# Shaping a helical minibinder against LprB

A tyrosine stood out on the β-sheet at this site, next to a cluster of glutamates. It belonged to the target, the putative lipoprotein LprB from Mycobacterium bovis, which was paired with a three-helix minibinder of 70 residues.

Target sequence: CSDSGDNKPGATIPSTPANAEGRHGPFFPQCGGVSDQTVTELTRVTGLVNTAKNSVGCQWLAGGGILGPHFSFSWYRGSPIGRERKTEELSRASVEDINIDGHSGFIAIGNEPSLGDSLCEVGIQFSDDFIEWSVSFSQKPFPPPCDIAKELTRQSIANSK

Starting binder: DPDENSEFMQIALRQLREEFGPETAAELLRRFRRERREYNIAVGYPPDYSHPDKDAAIFIYFVFLRLKAQ

In silico complex, binder last:
Amino acid sequence: CSDSGDNKPGATIPSTPANAEGRHGPFFPQCGGVSDQTVTELTRVTGLVNTAKNSVGCQWLAGGGILGPHFSFSWYRGSPIGRERKTEELSRASVEDINIDGHSGFIAIGNEPSLGDSLCEVGIQFSDDFIEWSVSFSQKPFPPPCDIAKELTRQSIANSK
Amino acid sequence: DPDENSEFMQIALRQLREEFGPETAAELLRRFRRERREYNIAVGYPPDYSHPDKDAAIFIYFVFLRLKAQ
Repeated sequence: CSDSGDNKPGATIPSTPANAEGRHGPFFPQCGGVSDQTVTELTRVTGLVNTAKNSVGCQWLAGGGILGPHFSFSWYRGSPIGRERKTEELSRASVEDINIDGHSGFIAIGNEPSLGDSLCEVGIQFSDDFIEWSVSFSQKPFPPPCDIAKELTRQSIANSK
Repeated sequence: DPDENSEFMQIALRQLREEFGPETAAELLRRFRRERREYNIAVGYPPDYSHPDKDAAIFIYFVFLRLKAQ
């Protein structure tokens, strides 16, 4: 039978070379240490409502609209970034390698025909953890989403402990 | 397990129901769950793999692409 080691299901496989137990990266404060004001300033979207906030993530929506701009921070503890990257490759217009402040990860662009590249997501690995910022706009004009996602990520890295 | 139980997903579903009605929300959630399972299988993950924060963000973008880009 052919070797099928790529993208194995979440089951533990004896051939896995490294024990990943307990190799966590730094601690990320709530929302990656990024304030509502910073999100507003970077995205230039007023009327953001922080719609959910907990120890592993935050979401913001504008003006209560599900079809409006959406921004989110997610902290995956003990989850392989490679699974996320592969999911992004199936659903985004592009996914590329990126390095931010010495940390490897991916940057992904979502395209909507009437808006163009209106979504950008940056995922960055820390040992067996990763974080992800997602920045999505719903109408023109909007600032460059990837510049925003990268800056939010830089700030979360700087805020980590 | 289910995405419906995450705080983020519950908020997104409530807002979708308020804006577009319960029938549209239920249909989009069913399609989302089917497509999520298909994506998981395609990349070699368990069919029900999920992450509460990211699944809500994926769902919101899924809804956006299907309902309106404006």

All structures and effects on binding were computed predictions, not measurements. Each round mutated the reference, meaning the best design so far, and was judged against it.

## Along the starting interface

Round 1 made F8M+H51Y. Binder F8, on helix 1, lay against target A52, N54 and G57 through Q59, while binder H51, in the loop before helix 3, touched the target's tyrosine, Y76. The change decreased predicted affinity. No reliable binding arrangement emerged, and neither mutation could be blamed alone.

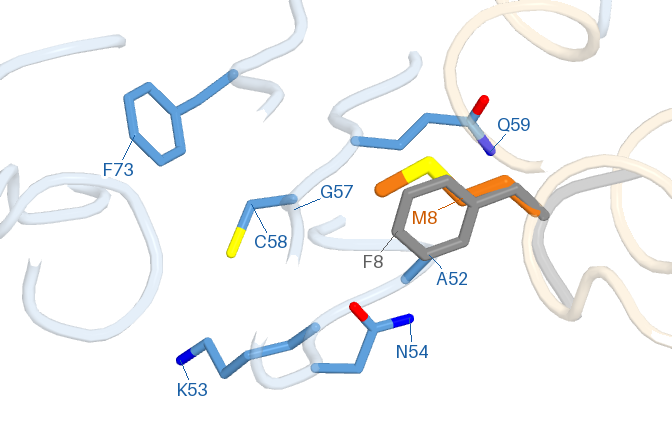
F8M near target A52, N54 and Q59, with the old side chain gray, the new one orange and target residues blue. Here and below, any dashes link polar atoms that lie close in one sampled model; the text goes by what most predictions agree on, which may be fewer bonds.

Round 2 made K68A near the end of helix 3, where the lysine rested on target L67. The modelled complex appeared less stable than the reference. Its geometry was uncertain, but alanine may have been too short to reach that leucine.

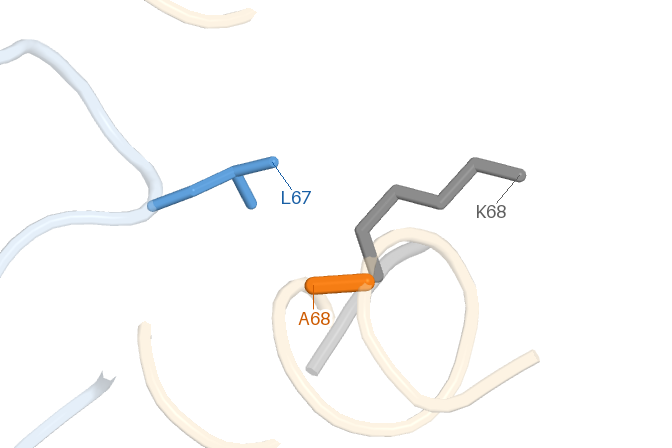
K68A beside target L67.

Round 3 made Q15T+Q70Y. Binder Q15, on helix 1, lay along target G64, G65 and I66 and hydrogen-bonded to the G64 backbone; the binder's terminal Q70 had no lasting contact. Compared with the reference, the binder showed a large predicted loss of affinity and could not be placed reliably. Threonine may have lacked the necessary reach, though its effect was not isolated.

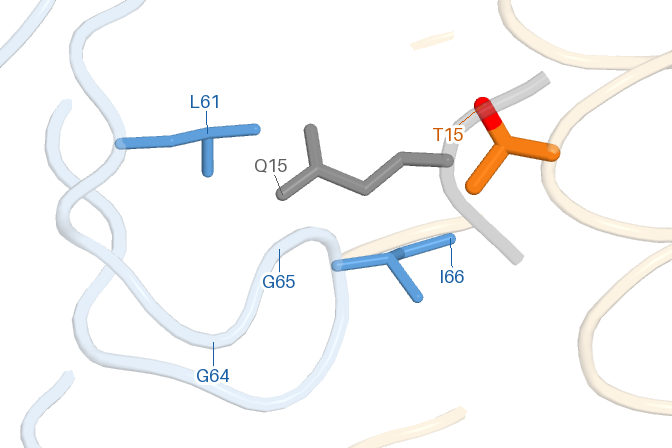
Q15T with target L61, G64, G65 and I66.

Round 4, F8N+Y45E, replaced the binder's phenylalanine on the sheet and its loop tyrosine against target R83. The change greatly decreased predicted affinity, leaving no dependable structure. Losing either aromatic contact could have been responsible.

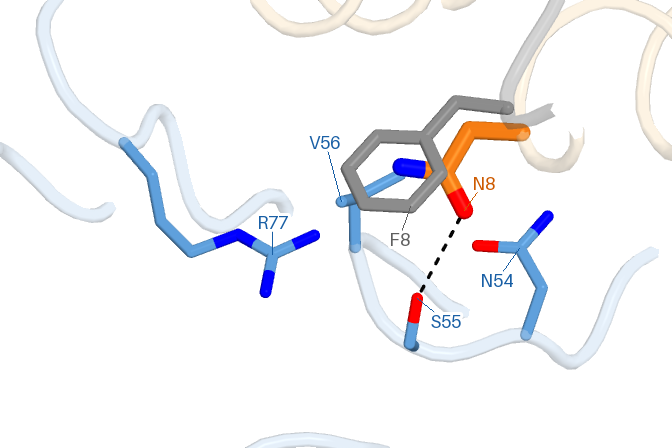
F8N near target N54, S55, V56 and R77, with the old binder overlaid on the new pose.

Round 5 made H51L, at the loop contact with target Y76. The modelled complex appeared far less stable than the reference. New contacts were unresolved, but leucine offers neither a flat ring nor side-chain hydrogen bonds, and either might have mattered.

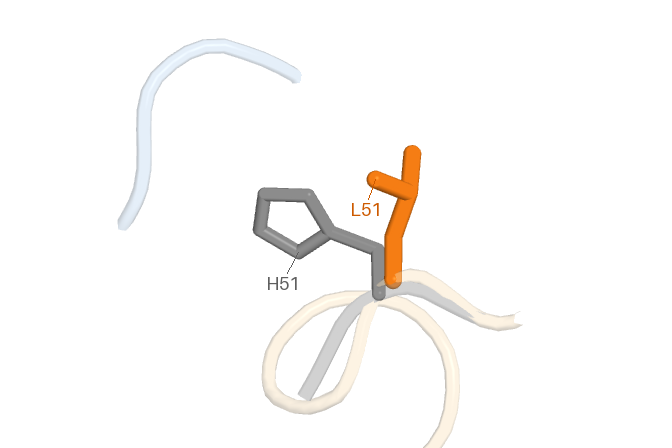
H51L, with the old binder overlaid on the new pose.

Round 6 made K68I, again facing target L67. The binder showed a large predicted loss of affinity, and its placement was doubtful. Since alanine had also fared poorly, lysine's length or charge probably counted for more than hydrophobicity.

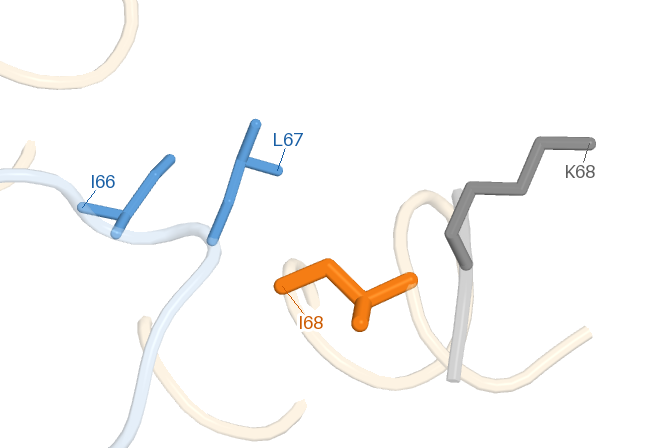
K68I beside target I66 and L67.

Round 7 made K54H early in helix 3, where the lysine touched target Y76 and formed salt bridges with E84, E88 and E132. The mutation decreased predicted affinity. No trustworthy contacts could be read, but a rigid ring may have fitted this polar pocket poorly.

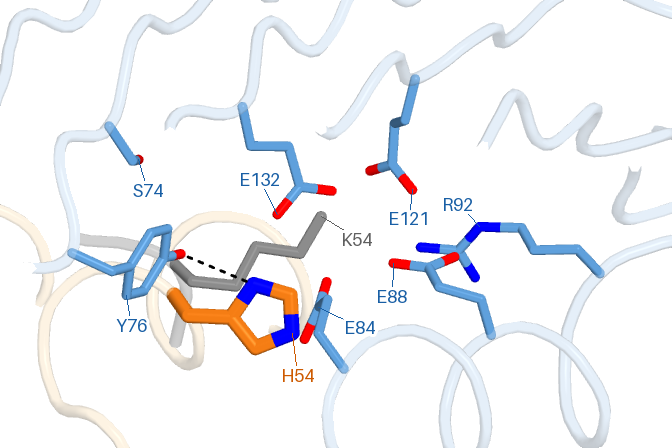
K54H among target Y76, E84, E88 and E132.

Round 8 made Q70H at the binder's free C-terminus. The modelled complex appeared about as stable as the reference. The histidine likewise found no steady partner, although the binder shifted, moving its F8 from target A52, N54 and G57 toward N50, W60 and L61.

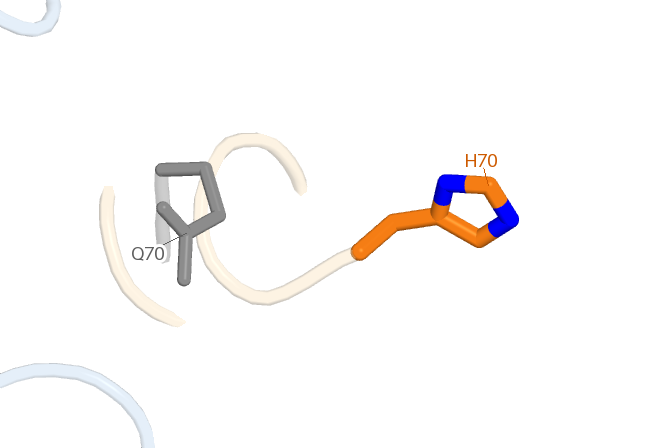
Q70H, with the old binder overlaid on the new pose.

## The flanks of the site

Round 9 made V43E on helix 2, where valine leaned on target K86. The binder showed a large predicted loss of affinity, with no well-defined placement. A neighbouring lysine did not guarantee a useful salt bridge; the valine may have been using its hydrocarbon stem, and the target's nearby glutamates could have repelled another acid.

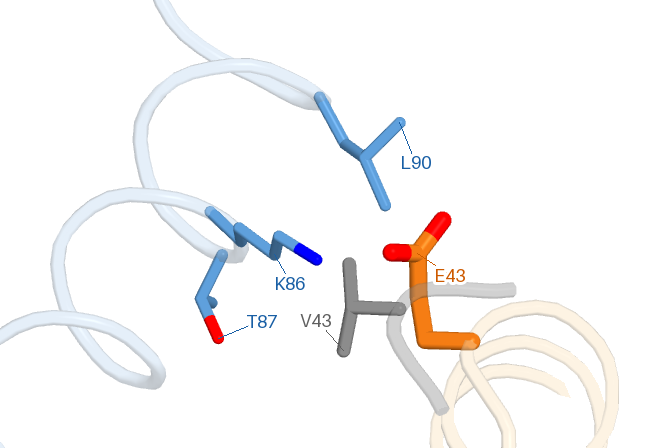
V43E with target K86, T87 and L90.

Round 10 made F64M on helix 3, whose ring sat among target L67, E112 and S138. The mutation sharply decreased predicted affinity. The structure was uncertain, but flexible methionine probably could not replace the ring's broad packing surface.

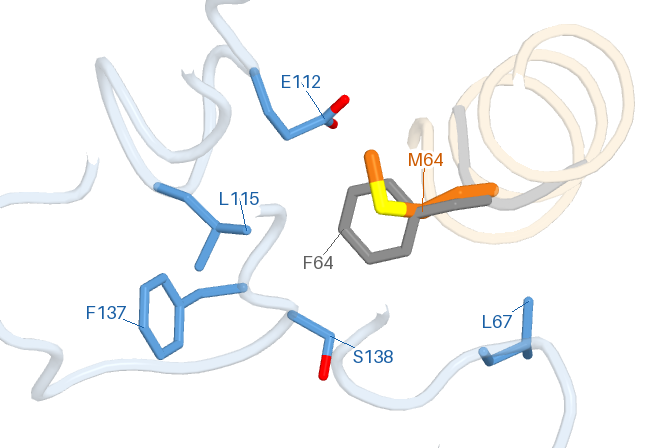
F64M among target L67, E112, L115 and S138.

Round 11 made Y39A on helix 2, removing a ring that touched target L90 and S91. The modelled complex appeared about as stable as the reference. Alanine only grazed target T87 and L90, so the ring seemed dispensable, perhaps offset by new hydrogen bonds from binder Q15 and Y45. The starting design remained the reference.

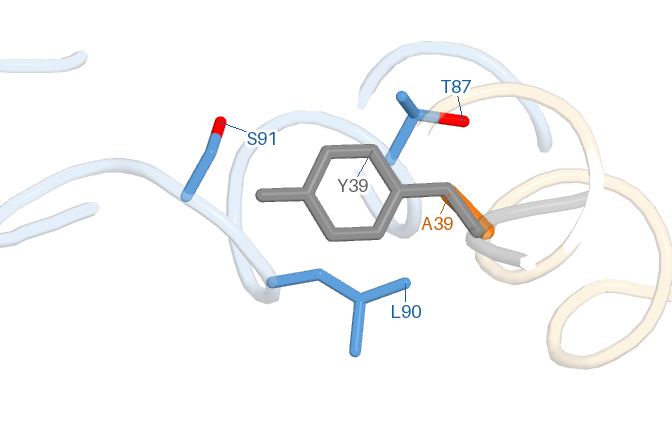
Y39A near target T87, L90 and S91.

## The acidic pocket and the hydrophobic loop

Round 12 made K54N, replacing the lysine between target Y76 and the glutamates. The binder showed a predicted gain in affinity and became the reference. Asparagine gave up the salt bridges but hydrogen-bonded to target S74 and stayed against Y76, to which its backbone also bonded. A small neutral group may have been cheaper to bury than lysine and easier to fit than histidine.

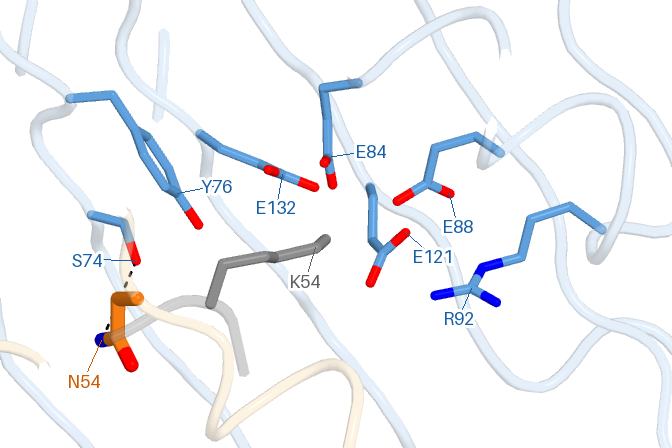
K54N with target S74, Y76, E84, E88 and E132.

Round 13 made F20Y on helix 1, where phenylalanine covered I66 and L67 in a target loop. The mutation decreased predicted affinity. Tyrosine scarcely reached either residue, suggesting that its hydroxyl was poorly accommodated at this greasy patch.

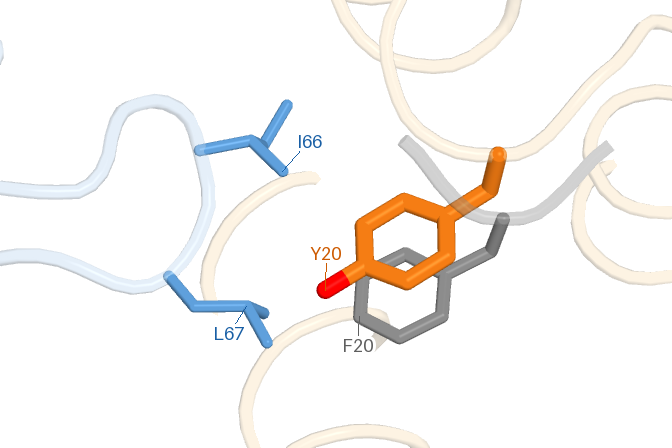
F20Y beside target I66 and L67.

Round 14 made N54K+I58R on helix 3. Binder N54 had engaged target S74 and Y76, while binder I58 only brushed target E84 and R92. The modelled complex appeared far more stable than the reference, and both mutations were kept.

The restored lysine formed salt bridges with target E84, E88, E121 and E132. The arginine paired with target E84 and E88 and lay against T87. These attractions apparently outweighed having both positive charges near target R92. Because this binder differed from the start only by I58R, the arginine accounted for its advantage over that design. Asparagine was never tried alongside it.

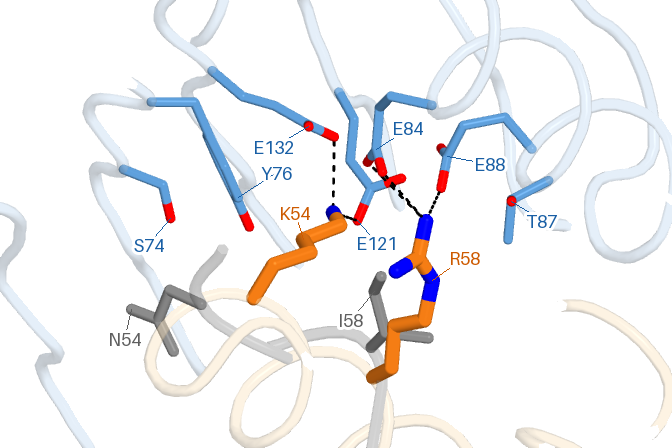
N54K+I58R among target Y76, E84, T87, E88, E121 and E132.

## Across the sheet and its bordering loops

Round 15 made D53P at the start of helix 3, where aspartate touched target V56 and G57 and hydrogen-bonded to the G57 backbone. The binder showed a predicted gain in affinity and became the reference. Proline kept the packing without that bond, while the backbone of binder F8 gained one to target Q59. Proline may have steadied the first helical turn, and removing a negative charge near the acidic pocket may also have helped.

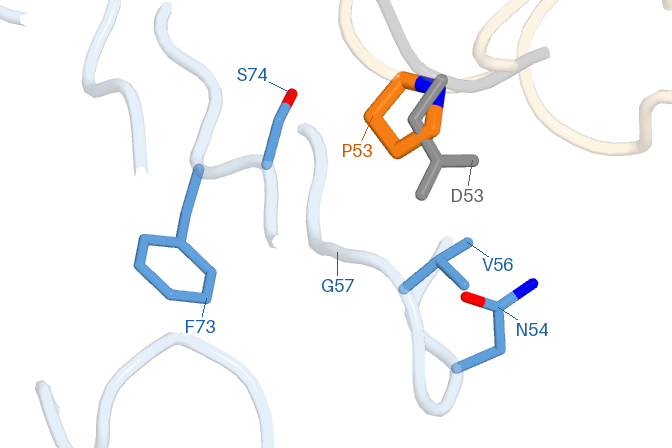
D53P with target V56, G57 and S74.

Round 16 made E19W on helix 1, where glutamate lay along target G65 and I66 and bonded to the I66 backbone. Predicted affinity was essentially unaltered, and the mutation was not kept. Tryptophan settled on target G64 and G65, while binder Q15 bonded to the I66 backbone, plausibly an even trade.

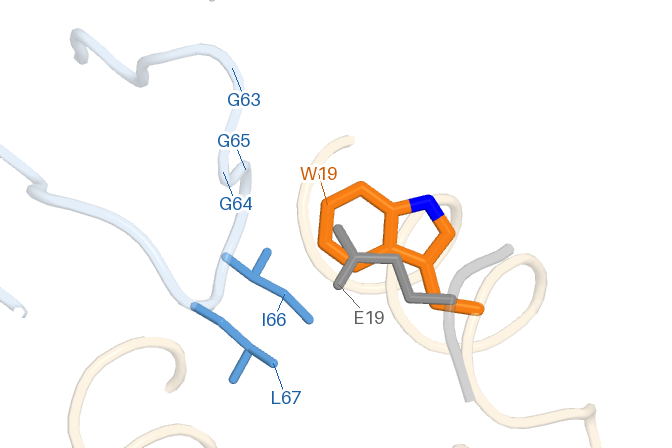
E19W along target G63 through L67.

Round 17 made A57F+Y61W on helix 3. The alanine had only skimmed target H70, S72 and S134, and the tyrosine rested on target R92 and L119. The modelled complex appeared about as stable as the reference, which stayed in place. Phenylalanine spread across the target sheet, including H70, S72, E121 and S136, while tryptophan met target N111 and L119. The contacts did not explain why broader packing brought no gain.

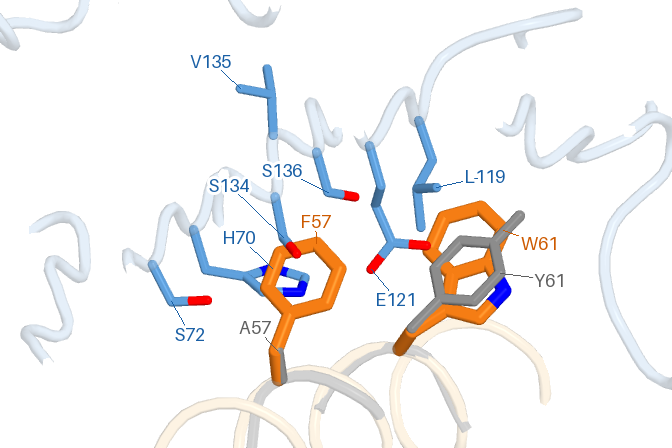
A57F+Y61W with target H70, S72, L119, E121 and S136.

Round 18 made K54Y+F64I, replacing the lysine among the target glutamates and the ring against target L67, E112, L115 and S138. The binder showed a large predicted loss of affinity. Tyrosine exchanged salt bridges for hydrogen bonds to target E88, R92 and E121, and isoleucine retained only target L67. Either could have hurt, as K54H and F64M had separately.

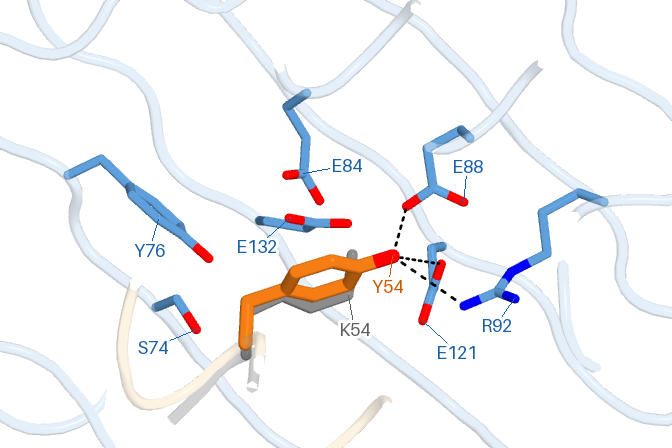
K54Y among target Y76, E88, R92 and E121.

## The interface as a whole

The best design came from round 15. It carried D53P+I58R and ranked far above the start in predicted binding.

Final binder: DPDENSEFMQIALRQLREEFGPETAAELLRRFRRERREYNIAVGYPPDYSHPPKDAARFIYFVFLRLKAQ

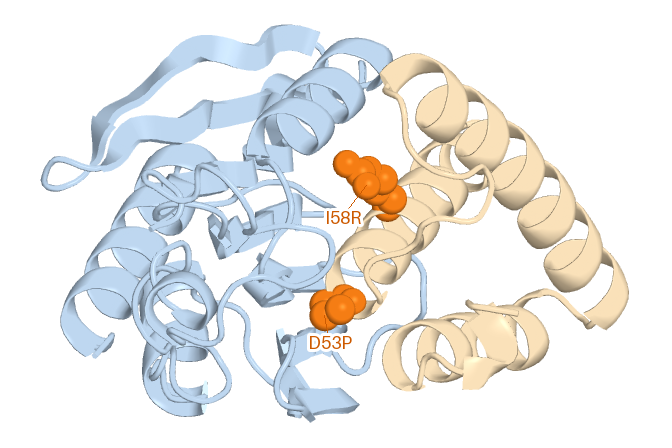
The final complex, with the target pale blue, the binder pale orange and the D53P and I58R side chains as orange spheres.

The predictions favored positive charge on helix 3 facing the target's glutamates, above all an arginine at binder position 58 reaching target E84 and E88. Binder position 54 accepted lysine or asparagine, whereas variants with rings there fared poorly. Proline suited binder position 53, against target V56 and G57.

Around that centre, the predictions favored keeping binder F20 and F64 against the target's hydrophobic loop, binder H51 against target Y76, and binder V43 against target K86. Binder K68 was also preferred to alanine or isoleucine, although it had no steady contact in the final model. Binder F8, Q15 and Y45 looked worth retaining, but were only changed in paired mutations.

The changes to avoid in the binder were an acid at 43, a hydroxyl on the ring at 20, and non-aromatic replacements at 51 or 64. Extra aromatic bulk at 19, or at 57 and 61 together, brought no predicted benefit.